The target is nuclear transport factor 2 from Glarea lozoyensis.

Target sequence: MATHDYAELARQFTQAYYEFLNGDVYKLAGVYRDNSMLTFESDSFLGASSIVEHYNKQKVEGKVVVPATQDAQPSNDQGGVIVLVTGLIEIHTPDEVQSFKFSQVFQLLQDAQGFFVFNDVFKLVYG

Starting antibody Fv, with each chain numbered sequentially: VH: QVQLVQSGGGVVQPGRSLKLSCLASGYTFTDYFMNWVKQRPGRGLEWIGRIDPDNGEIHYNQDFKDRFTISRDKSKNTLYLQMNSLRPEDTAVYYCARNTGSAMADWGQGTLVTVSS VL: DIQMTQSPSTLSASVGDRVTITCKASENVAIYLSWYQQKPGKAPKLLIYGIILLHTGVPSRFSGSGSGTDFTLTISSLQPDDFATYYCGQSFLNTVTFGQGTKVEVK

Modelled complex:
């Protein structure tokens, strides 16, 4: 893969990813595999089903995940891409809007079905 | 040098059956998903289904699921399409194609099937 | 099922022209969008995968772009070898759907 193509690939991926995350979370099953791993605030989840179930349980009325920045670079010499996203989680209640900063790292690899998320690391950022 | 060599086509009467073959070489057969694609004369491409040759798992286009069966023989590096209860609208060129990633990067030469009375 | 709609159906062009072909998906297909070229009597040939990535051996005058549901194949300077029919295809969630095709023919 040409070096400059990884940035555009990552942009297209993150746009689709957060659309699914904020909407039909079960569509995310198409971007994970049985060997994918999520670390979410230090808790680990293995496999597409476990990861998607976790994100479904994270859905709360009024919650929107809002990506703000992203950067990407090659993660290996075989077409892998590492992507860093930062942004806000907004939780809307009748009285106020609370927001929390987050960071999320994806490692995209290619397999027989195409690009997929091999590693997913999500963490709230305090301070 | 990936090669997909197709065979098994011909002229058949409606209601009969036909089995198409796709012989693969130049790569590890079980490492890549394989597809069948139909193209009627003067028409576009229509996906029939895909098989994982390693474990035999198949995903079908629902329009074909009732009459068409995909299979493979790992010892012969061969992909098959069994077509039953053939109809005139099944007249088409049938392609086998190998995925590289999510795309069909390698294609056989095509096999013509003609269903006529 | 995800529907893929190409436009135009037919395009007349001259050598040297910039050609654009569009493809619209009925729903988000993530990055699982490819473009194929087919000449009469021949099997299709992969041009672009992952929306933007050129397949090995494909000339750099071909490029892909787009996002979400709207995608474009561009030929920057049409060559005699490029008169053909072009198909988009999506492969998200274990299904494959092709657009109906765009024939690029001599003006």
């Amino acid at each position: 893969m040409a070096t400059h193509d990884y940035a555009e690939l990552a942009r297209q991926f993150t746009q689709a990813y957060y659309e699914f995350l904020n909407g039909d979370v079960y569509k995310l099953a198409g971007v994970y595999r049985d060997n994918s791993m999520l670390t979410f605030e230090s808790d680990s989840f293995l496999g597409a089903s476990s990861i998607v179930e976790h994100y479904n349980k994270q859905k709360v009325e009024g919650k929107v995940v809002v990506p703000a920045t992203q950067d990407a670079q090659p993660s290996n010499d075989q077409g892998g891409v590492i992507v860093l996203v930062t942004g806000l989680i907004e939780i809307h209640t009748p009285d106020e809007v609370q927001s929390f900063k987050f960071s999320q790292v994806f490692q995209l690899l290619q397999d027989a079905q195409g690009f997929f998320v091999f590693n997913d690391v999500f963490k709230l950022v305090y301070g | 040098q990936v090669q997909l060599v197709q065979s098994g086509g011909g002229v058949v009467q409606p209601g009969r059956s036909l089995k198409l073959s796709c012989l693969a070489s130049g790569y590890t057969f079980t490492d890549y998903f394989m597809n069948w694609v139909k193209q009627r004369p003067g028409r576009g491409l229509e996906w029939i289904g895909r098989i994982d040759p390693d474990n035999g798992e198949i995903h079908y286009n629902q329009d074909f699921k009732d009459r068409f069966t995909i299979s493979r023989d790992k010892s012969k590096n061969t992909l098959y399409l069994q077509m039953n209860s053939l109809r005139p609208e099944d007249t088409a060129v049938y392609y086998c194609a190998r995925n590289t990633g999510s795309a069909m990067a390698d294609w056989g030469q095509g096999t013509l099937v003609t269903v006529s009375s | 099922d995800i529907q893929m709609t190409q436009s135009p159906s037919t395009l007349s062009a001259s050598v040297g022209d910039r050609v654009t072909i569009t493809c619209k998906a009925s729903e988000n297909v993530a990055i699982y969008l490819s473009w194929y070229q087919q000449k009469p009597g021949k099997a299709p040939k992969l041009l672009i995968y992952g929306i933007i990535l050129l397949h090995t051996g494909v000339p750099s005058r071909f490029s892909g772009s787009g996002s979400g549901t709207d995608f474009t194949l561009t030929i920057s300077s049409l060559q005699p070898d490029d008169f053909a029919t072009y198909y988009c295809g999506q492969s998200f969630l274990n299904t494959v759907t092709f657009g109906q095709g765009t024939k690029v023919e001599v003006k």

All structures and binding effects described here were computed, not measured.

The first mutant changed light-chain tyrosine 32 to tryptophan and leucine 53 to phenylalanine. Tyr32, in CDR-L1, hydrogen-bonded to the backbone of target Phe115, while Leu53, in CDR-L2, lay against target Met1, Asp5 and Phe115. The mutant ranked far worse and could not be placed reliably. Either larger side chain may have crowded the site.

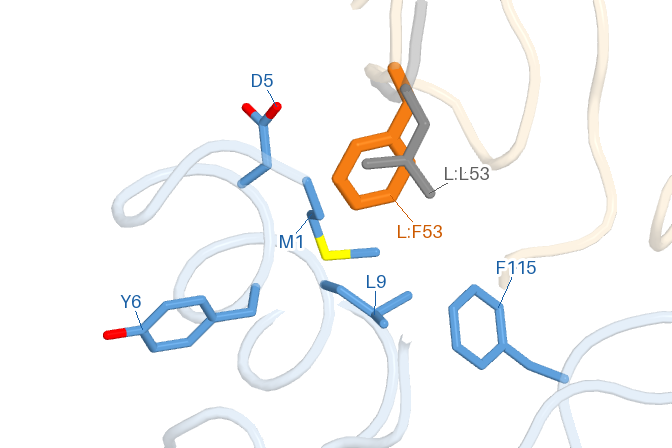
Light-chain leucine 53 (gray) to phenylalanine (orange), with target residues including Met1, Asp5 and Phe115 in blue. Each close-up shows one of several predicted models, with close polar atoms joined by dashes; some don't hold up in repeat predictions, and the text doesn't count them.

Light-chain alanine 30, which grazed target Ala16 and Phe20, was changed to threonine. This was predicted to be highly damaging. No dependable pose emerged, perhaps because a branched side chain did not fit so near the target helix.

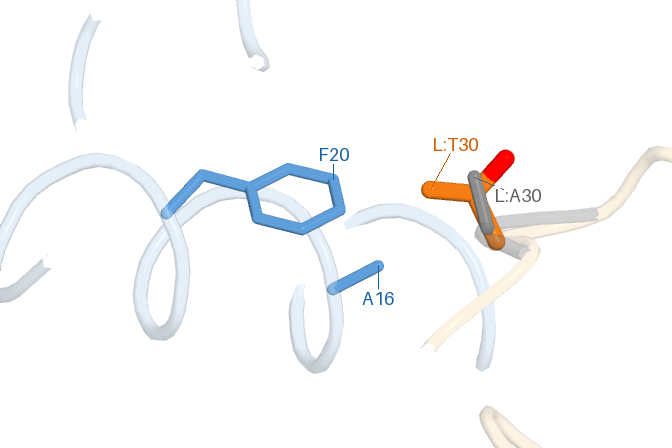
Light-chain alanine 30 to threonine, overlaid on the baseline pose near target Ala16 and Phe20.

Next came heavy-chain glycine 101 to alanine with light-chain phenylalanine 92 to glutamate. Gly101, in CDR-H3, skimmed the target's Asp111–Gly114 loop, and Phe92, in CDR-L3, rested on target Phe20, Lys27 and Gly30. The pair underperformed severely in silico, leaving the binding mode uncertain. Putting charge on a largely nonpolar patch was a plausible cause, but the alanine may have contributed.

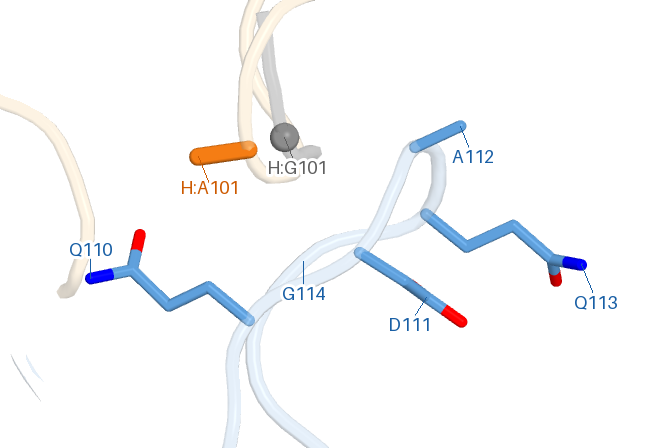
Heavy-chain glycine 101 to alanine, overlaid on the baseline pose beside target Gln110 through Gly114.

Heavy-chain serine 102 to phenylalanine was combined with light-chain tyrosine 32 to lysine. Ser102 brushed target Ala112 through Gly114, and Tyr32 bonded to the target's Phe115 backbone. By the model, this mutant was much less likely to bind, and it had no trustworthy pose. Loss of the tyrosine, added bulk at 102, or both could have been responsible.

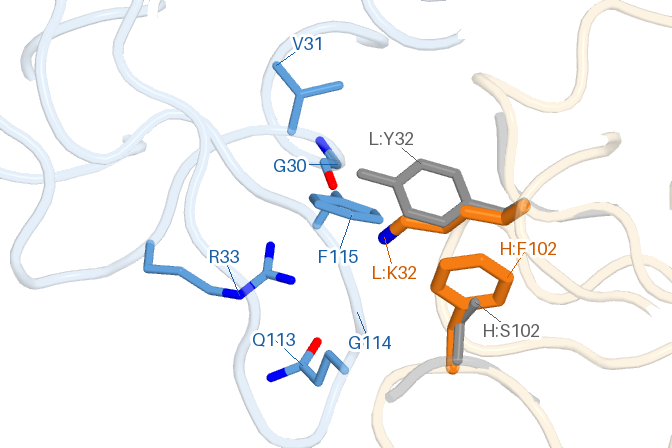
Light-chain tyrosine 32 to lysine and heavy-chain serine 102 to phenylalanine, overlaid on the baseline pose near target Val31, Gly114 and Phe115.

Heavy-chain serine 102, at the edge of the same target loop, was then changed to aspartate alone. The mutant ranked better and became the baseline. Asp102 packed against target Gly114, suggesting that a slightly longer polar side chain filled the gap more closely.

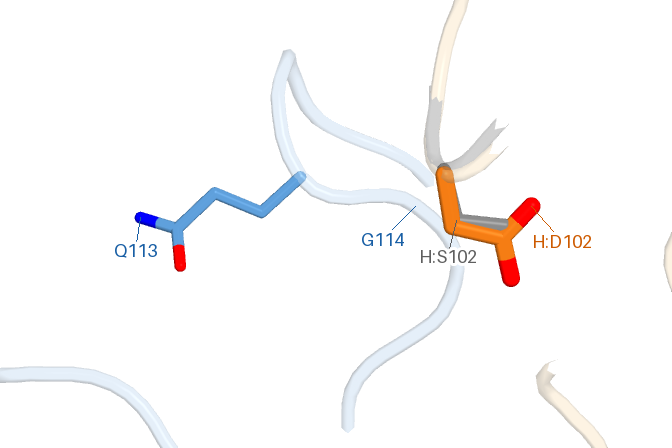
Heavy-chain serine 102 to aspartate, beside target Gln113 and Gly114.

In CDR-L1, light-chain glutamate 27 to tyrosine replaced a residue that formed a salt bridge with target Lys27. The change was predicted to be deleterious. The ring lay against target Phe20 and Lys27, but this packing apparently did not repay the lost charge pair.

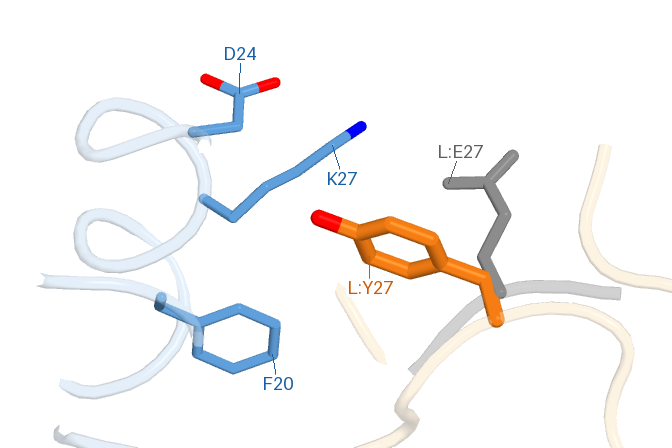
Light-chain glutamate 27 to tyrosine, near target Phe20, Asp24 and Lys27.

Heavy-chain phenylalanine 33, a CDR-H1 residue resting on target Gln113, was changed to leucine. This outperformed the baseline in silico and was carried forward. Leucine kept the same contact, so the contacts alone did not explain the gain.

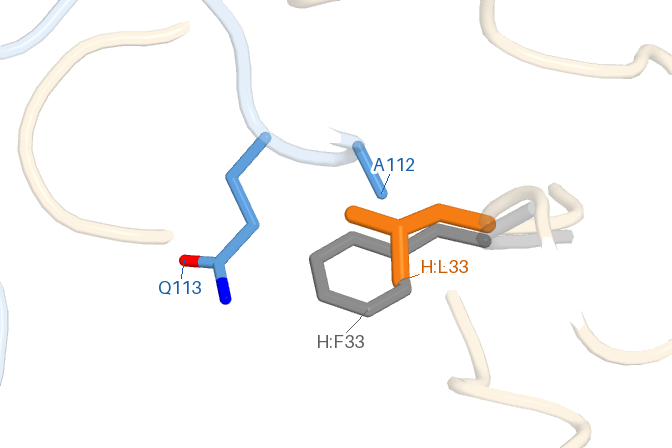
Heavy-chain phenylalanine 33 to leucine, beside target Ala112 and Gln113.

The following mutant changed light-chain asparagine 28 to phenylalanine and tyrosine 49 to phenylalanine. Asn28 hydrogen-bonded to target Glu19 and packed on Phe20, while framework Tyr49 only grazed target Gln110. It ranked worse. Phe28 lay against target Glu19 and Phe20, Phe49 remained peripheral, and heavy-chain Asp102 regained a contact with target Gly114 that had loosened. The missing hydrogen bond was the likeliest cost, though neither change was tested alone.

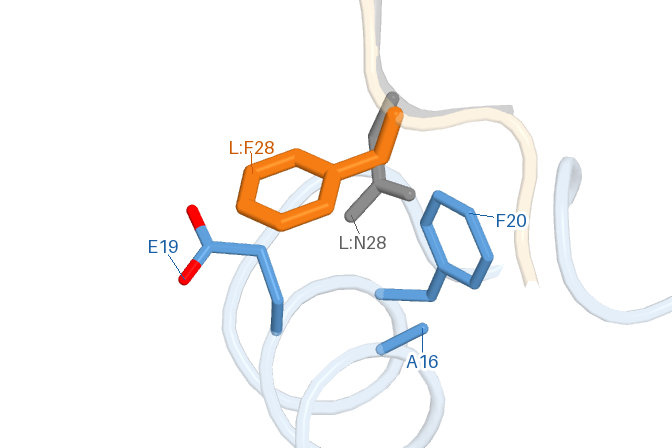
Light-chain asparagine 28 to phenylalanine, near target Ala16, Glu19 and Phe20.

Light-chain isoleucine 31 to proline altered a residue nestled among target Leu9, Gln12, Phe13 and Phe115. The model judged the mutant far less likely to bind and found no convincing pose. Proline probably filled this hydrophobic patch poorly and may have distorted CDR-L1.

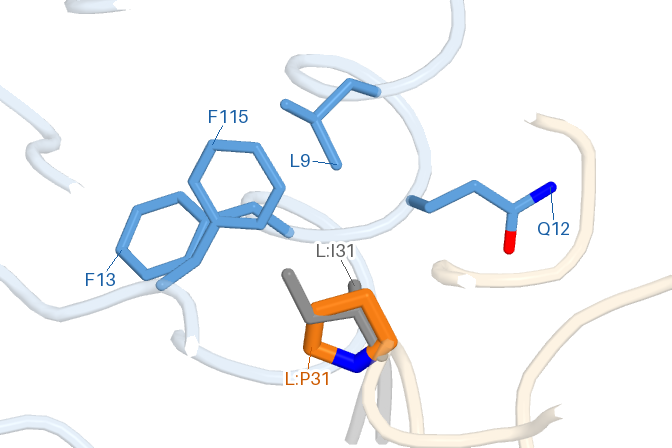
Light-chain isoleucine 31 to proline, with target Leu9, Gln12, Phe13 and Phe115.

Heavy-chain leucine 33 to isoleucine was paired with heavy-chain aspartate 102 to alanine. Leu33 packed on target Gln113, and Asp102 lightly touched Gln113 and Gly114. The combination was predicted to be damaging. Ile33 merely brushed target Ala112, and Ala102 stayed marginal, so a looser fit against the loop may explain the decline.

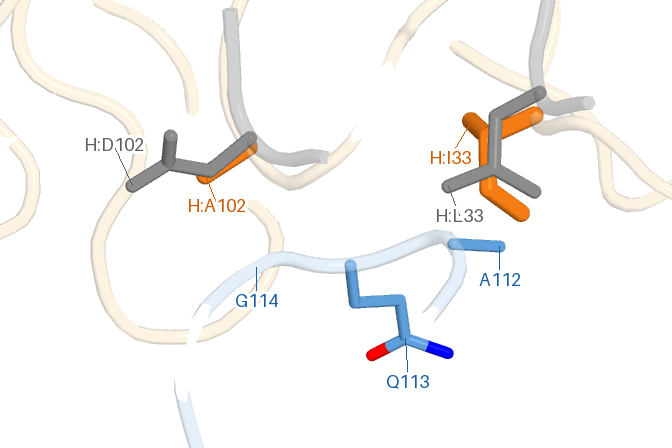
Heavy-chain aspartate 102 to alanine and leucine 33 to isoleucine, beside target Ala112 through Gly114.

Heavy-chain asparagine 55, in CDR-H2 and without lasting target contact, was changed to aspartate. The predicted effect was neutral, and the baseline stayed. Aspartate also made no stable contact, which probably left its charge with little influence.

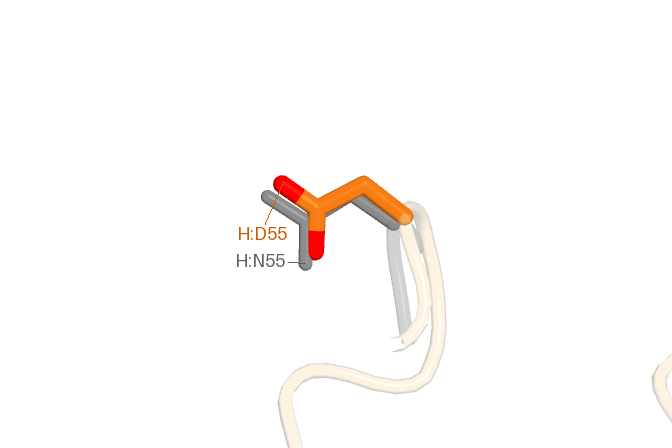
Heavy-chain asparagine 55 to aspartate, with no target residue near enough to draw.

Within CDR-H3, heavy-chain threonine 100 to aspartate accompanied aspartate 102 to glutamine. Thr100 had no persistent contact, and Asp102 skimmed target Gln113 and Gly114. The pair was predicted to be advantageous and became the baseline. Gln102 packed on target Gly114 and hydrogen-bonded to the Phe115 backbone, while Asp100 made no steady contact. Glutamine's reach offered a reasonable explanation, but an indirect contribution from Asp100 could not be excluded.

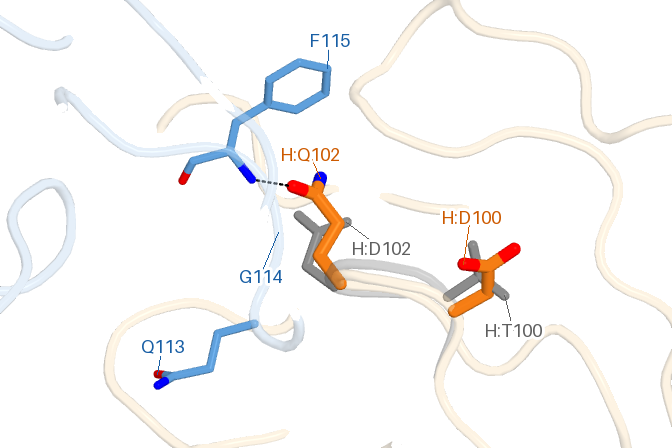
Heavy-chain aspartate 102 to glutamine and threonine 100 to aspartate, near target Gln113 through Phe115.

Light-chain isoleucine 51, which leaned on target Gln12 from CDR-L2, was changed to glutamine. This was predicted to be tolerated, with no gain, and was not kept. The contact persisted, suggesting that it did not require a hydrophobic residue.

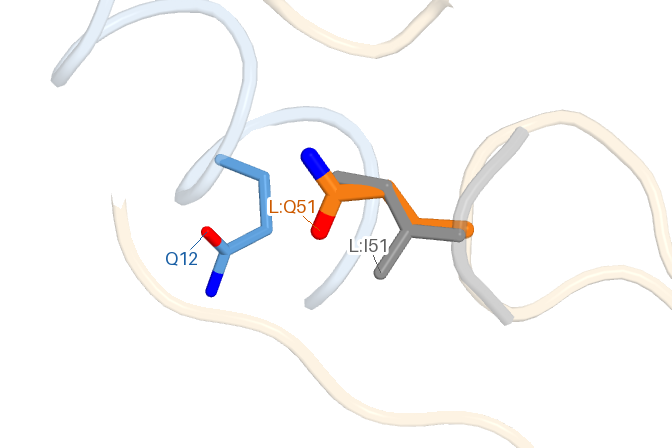
Light-chain isoleucine 51 to glutamine, beside target Gln12.

Another mutant combined light-chain isoleucine 51 to threonine with leucine 93 to tyrosine. Ile51 touched target Gln12, and Leu93, in CDR-L3, packed on target Lys27. It underperformed in silico. Thr51 still reached Gln12, but Tyr93 left target Lys27 for Ala29 and Gly30. That shift, or the smaller residue at 51, may have been the cost.

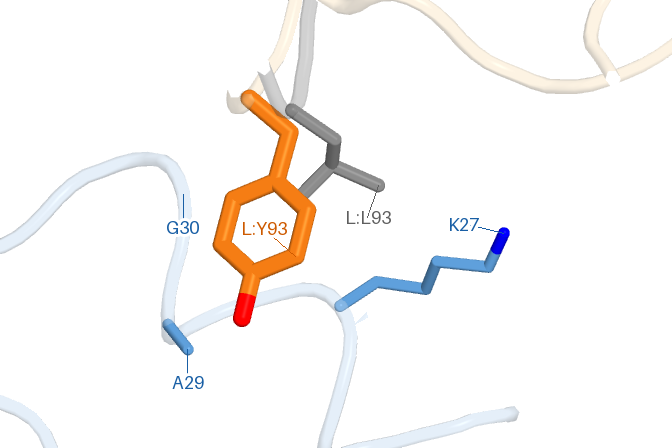
Light-chain leucine 93 to tyrosine, near target Lys27, Ala29 and Gly30.

Light-chain isoleucine 52 to leucine was tried with leucine 93 to phenylalanine. Ile52 lay along target Asp5, Glu8 and Leu9, and Leu93 against target Lys27. The mutant ranked about level with the baseline, which was retained. Leu52 preserved its contacts, Phe93 held target Lys27 while adding Ala29 and Gly30, and light-chain Tyr49 met target Phe115. The extra contacts brought no evident net benefit.

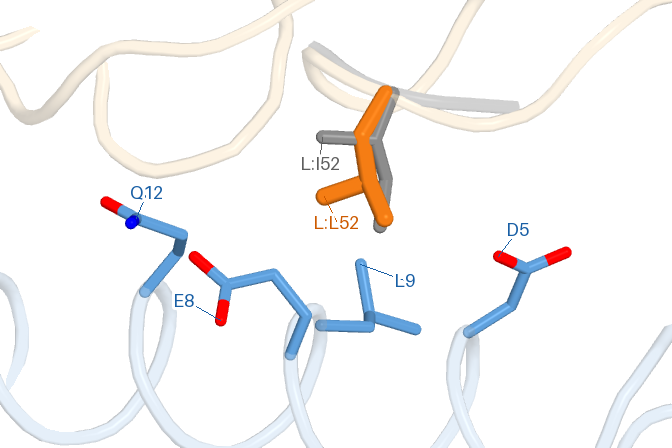
Light-chain isoleucine 52 to leucine, beside target Asp5, Glu8, Leu9 and Gln12.

Heavy-chain glutamine 102 to lysine replaced the residue engaging target Gly114 and the Phe115 backbone. The change was predicted to be strongly deleterious. Lys102 only grazed target Gln110 and Asp111. Heavy-chain Leu33 gained packing on target Ala112, and heavy-chain Gly101 a backbone hydrogen bond to target Gly114, but these apparently could not replace the glutamine's interactions.

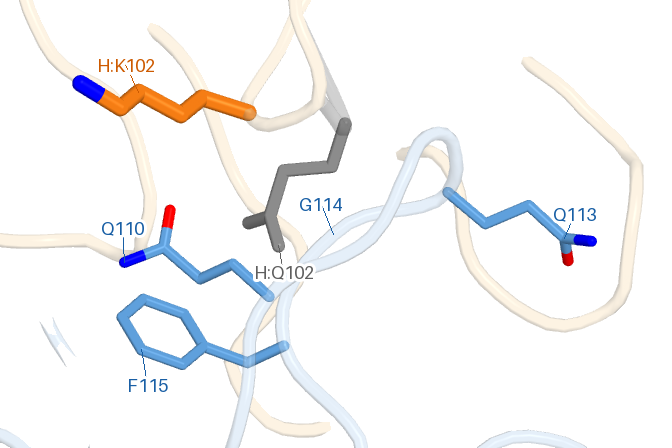
Heavy-chain glutamine 102 to lysine, near target Gln110, Gln113, Gly114 and Phe115.

Heavy-chain glycine 101, lightly touching target Asp111 through Gly114, was changed to tyrosine. The mutant ranked worse. Tyr101 found room against target Gln110 and Asp111, so the penalty may have reflected lost backbone freedom in CDR-H3 more than simple crowding.

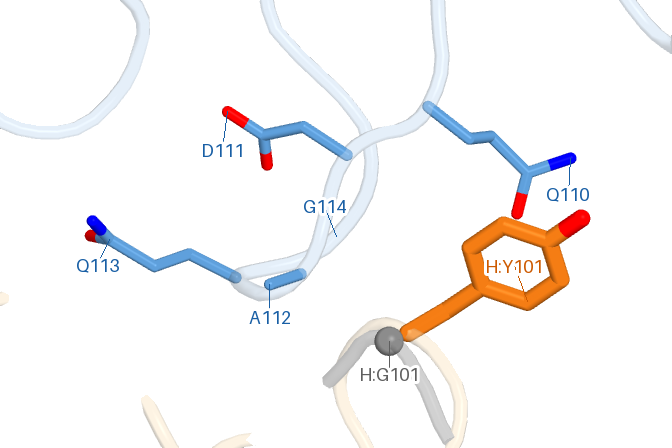
Heavy-chain glycine 101 to tyrosine, beside target Gln110 through Gly114.

The best design carried heavy-chain phenylalanine 33 to leucine, threonine 100 to aspartate and serine 102 to glutamine, with the light chain unchanged. It ranked far better than the start, and its interface was predicted with confidence.

Final sequence: VH: QVQLVQSGGGVVQPGRSLKLSCLASGYTFTDYLMNWVKQRPGRGLEWIGRIDPDNGEIHYNQDFKDRFTISRDKSKNTLYLQMNSLRPEDTAVYYCARNDGQAMADWGQGTLVTVSS VL: DIQMTQSPSTLSASVGDRVTITCKASENVAIYLSWYQQKPGKAPKLLIYGIILLHTGVPSRFSGSGSGTDFTLTISSLQPDDFATYYCGQSFLNTVTFGQGTKVEVK

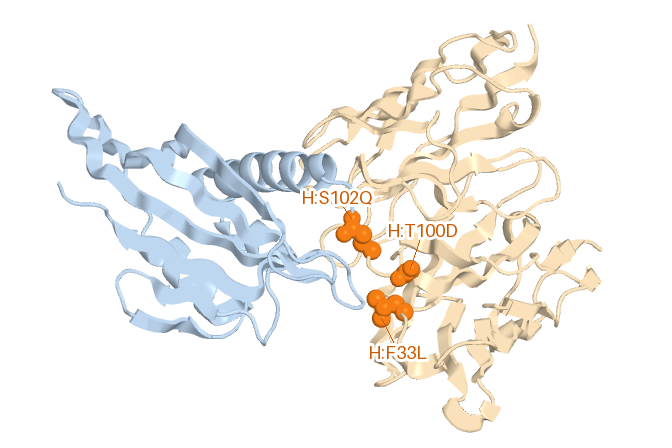
The final complex, with the target pale blue, the binder pale orange and side chains differing from the start as orange spheres.

The predictions favored a light chain that carried most of the interface. Its hydrophobic Ile31, Ile52 and Leu53 covered the target surface around Leu9 and Phe115, while Phe92 and Leu93 covered the patch around target Phe20 and Lys27. Polar partners complemented this packing: light-chain Glu27 for target Lys27, Asn28 for target Glu19, Tyr32 for the target's Phe115 backbone, and the Gly66 backbone for target Gln12. Light-chain position 30 did best kept small, whereas 51 accepted glutamine.

At the target's Asp111–Gly114 loop, the model preferred heavy-chain leucine at 33, glycine at 101 and a polar side chain at 102, with glutamine there, alongside Asp100, ranking best. It disfavored lysine at heavy-chain 102, proline at light-chain 31 and threonine at light-chain 30, as well as mutants that traded a salt bridge or hydrogen bond for aromatic bulk.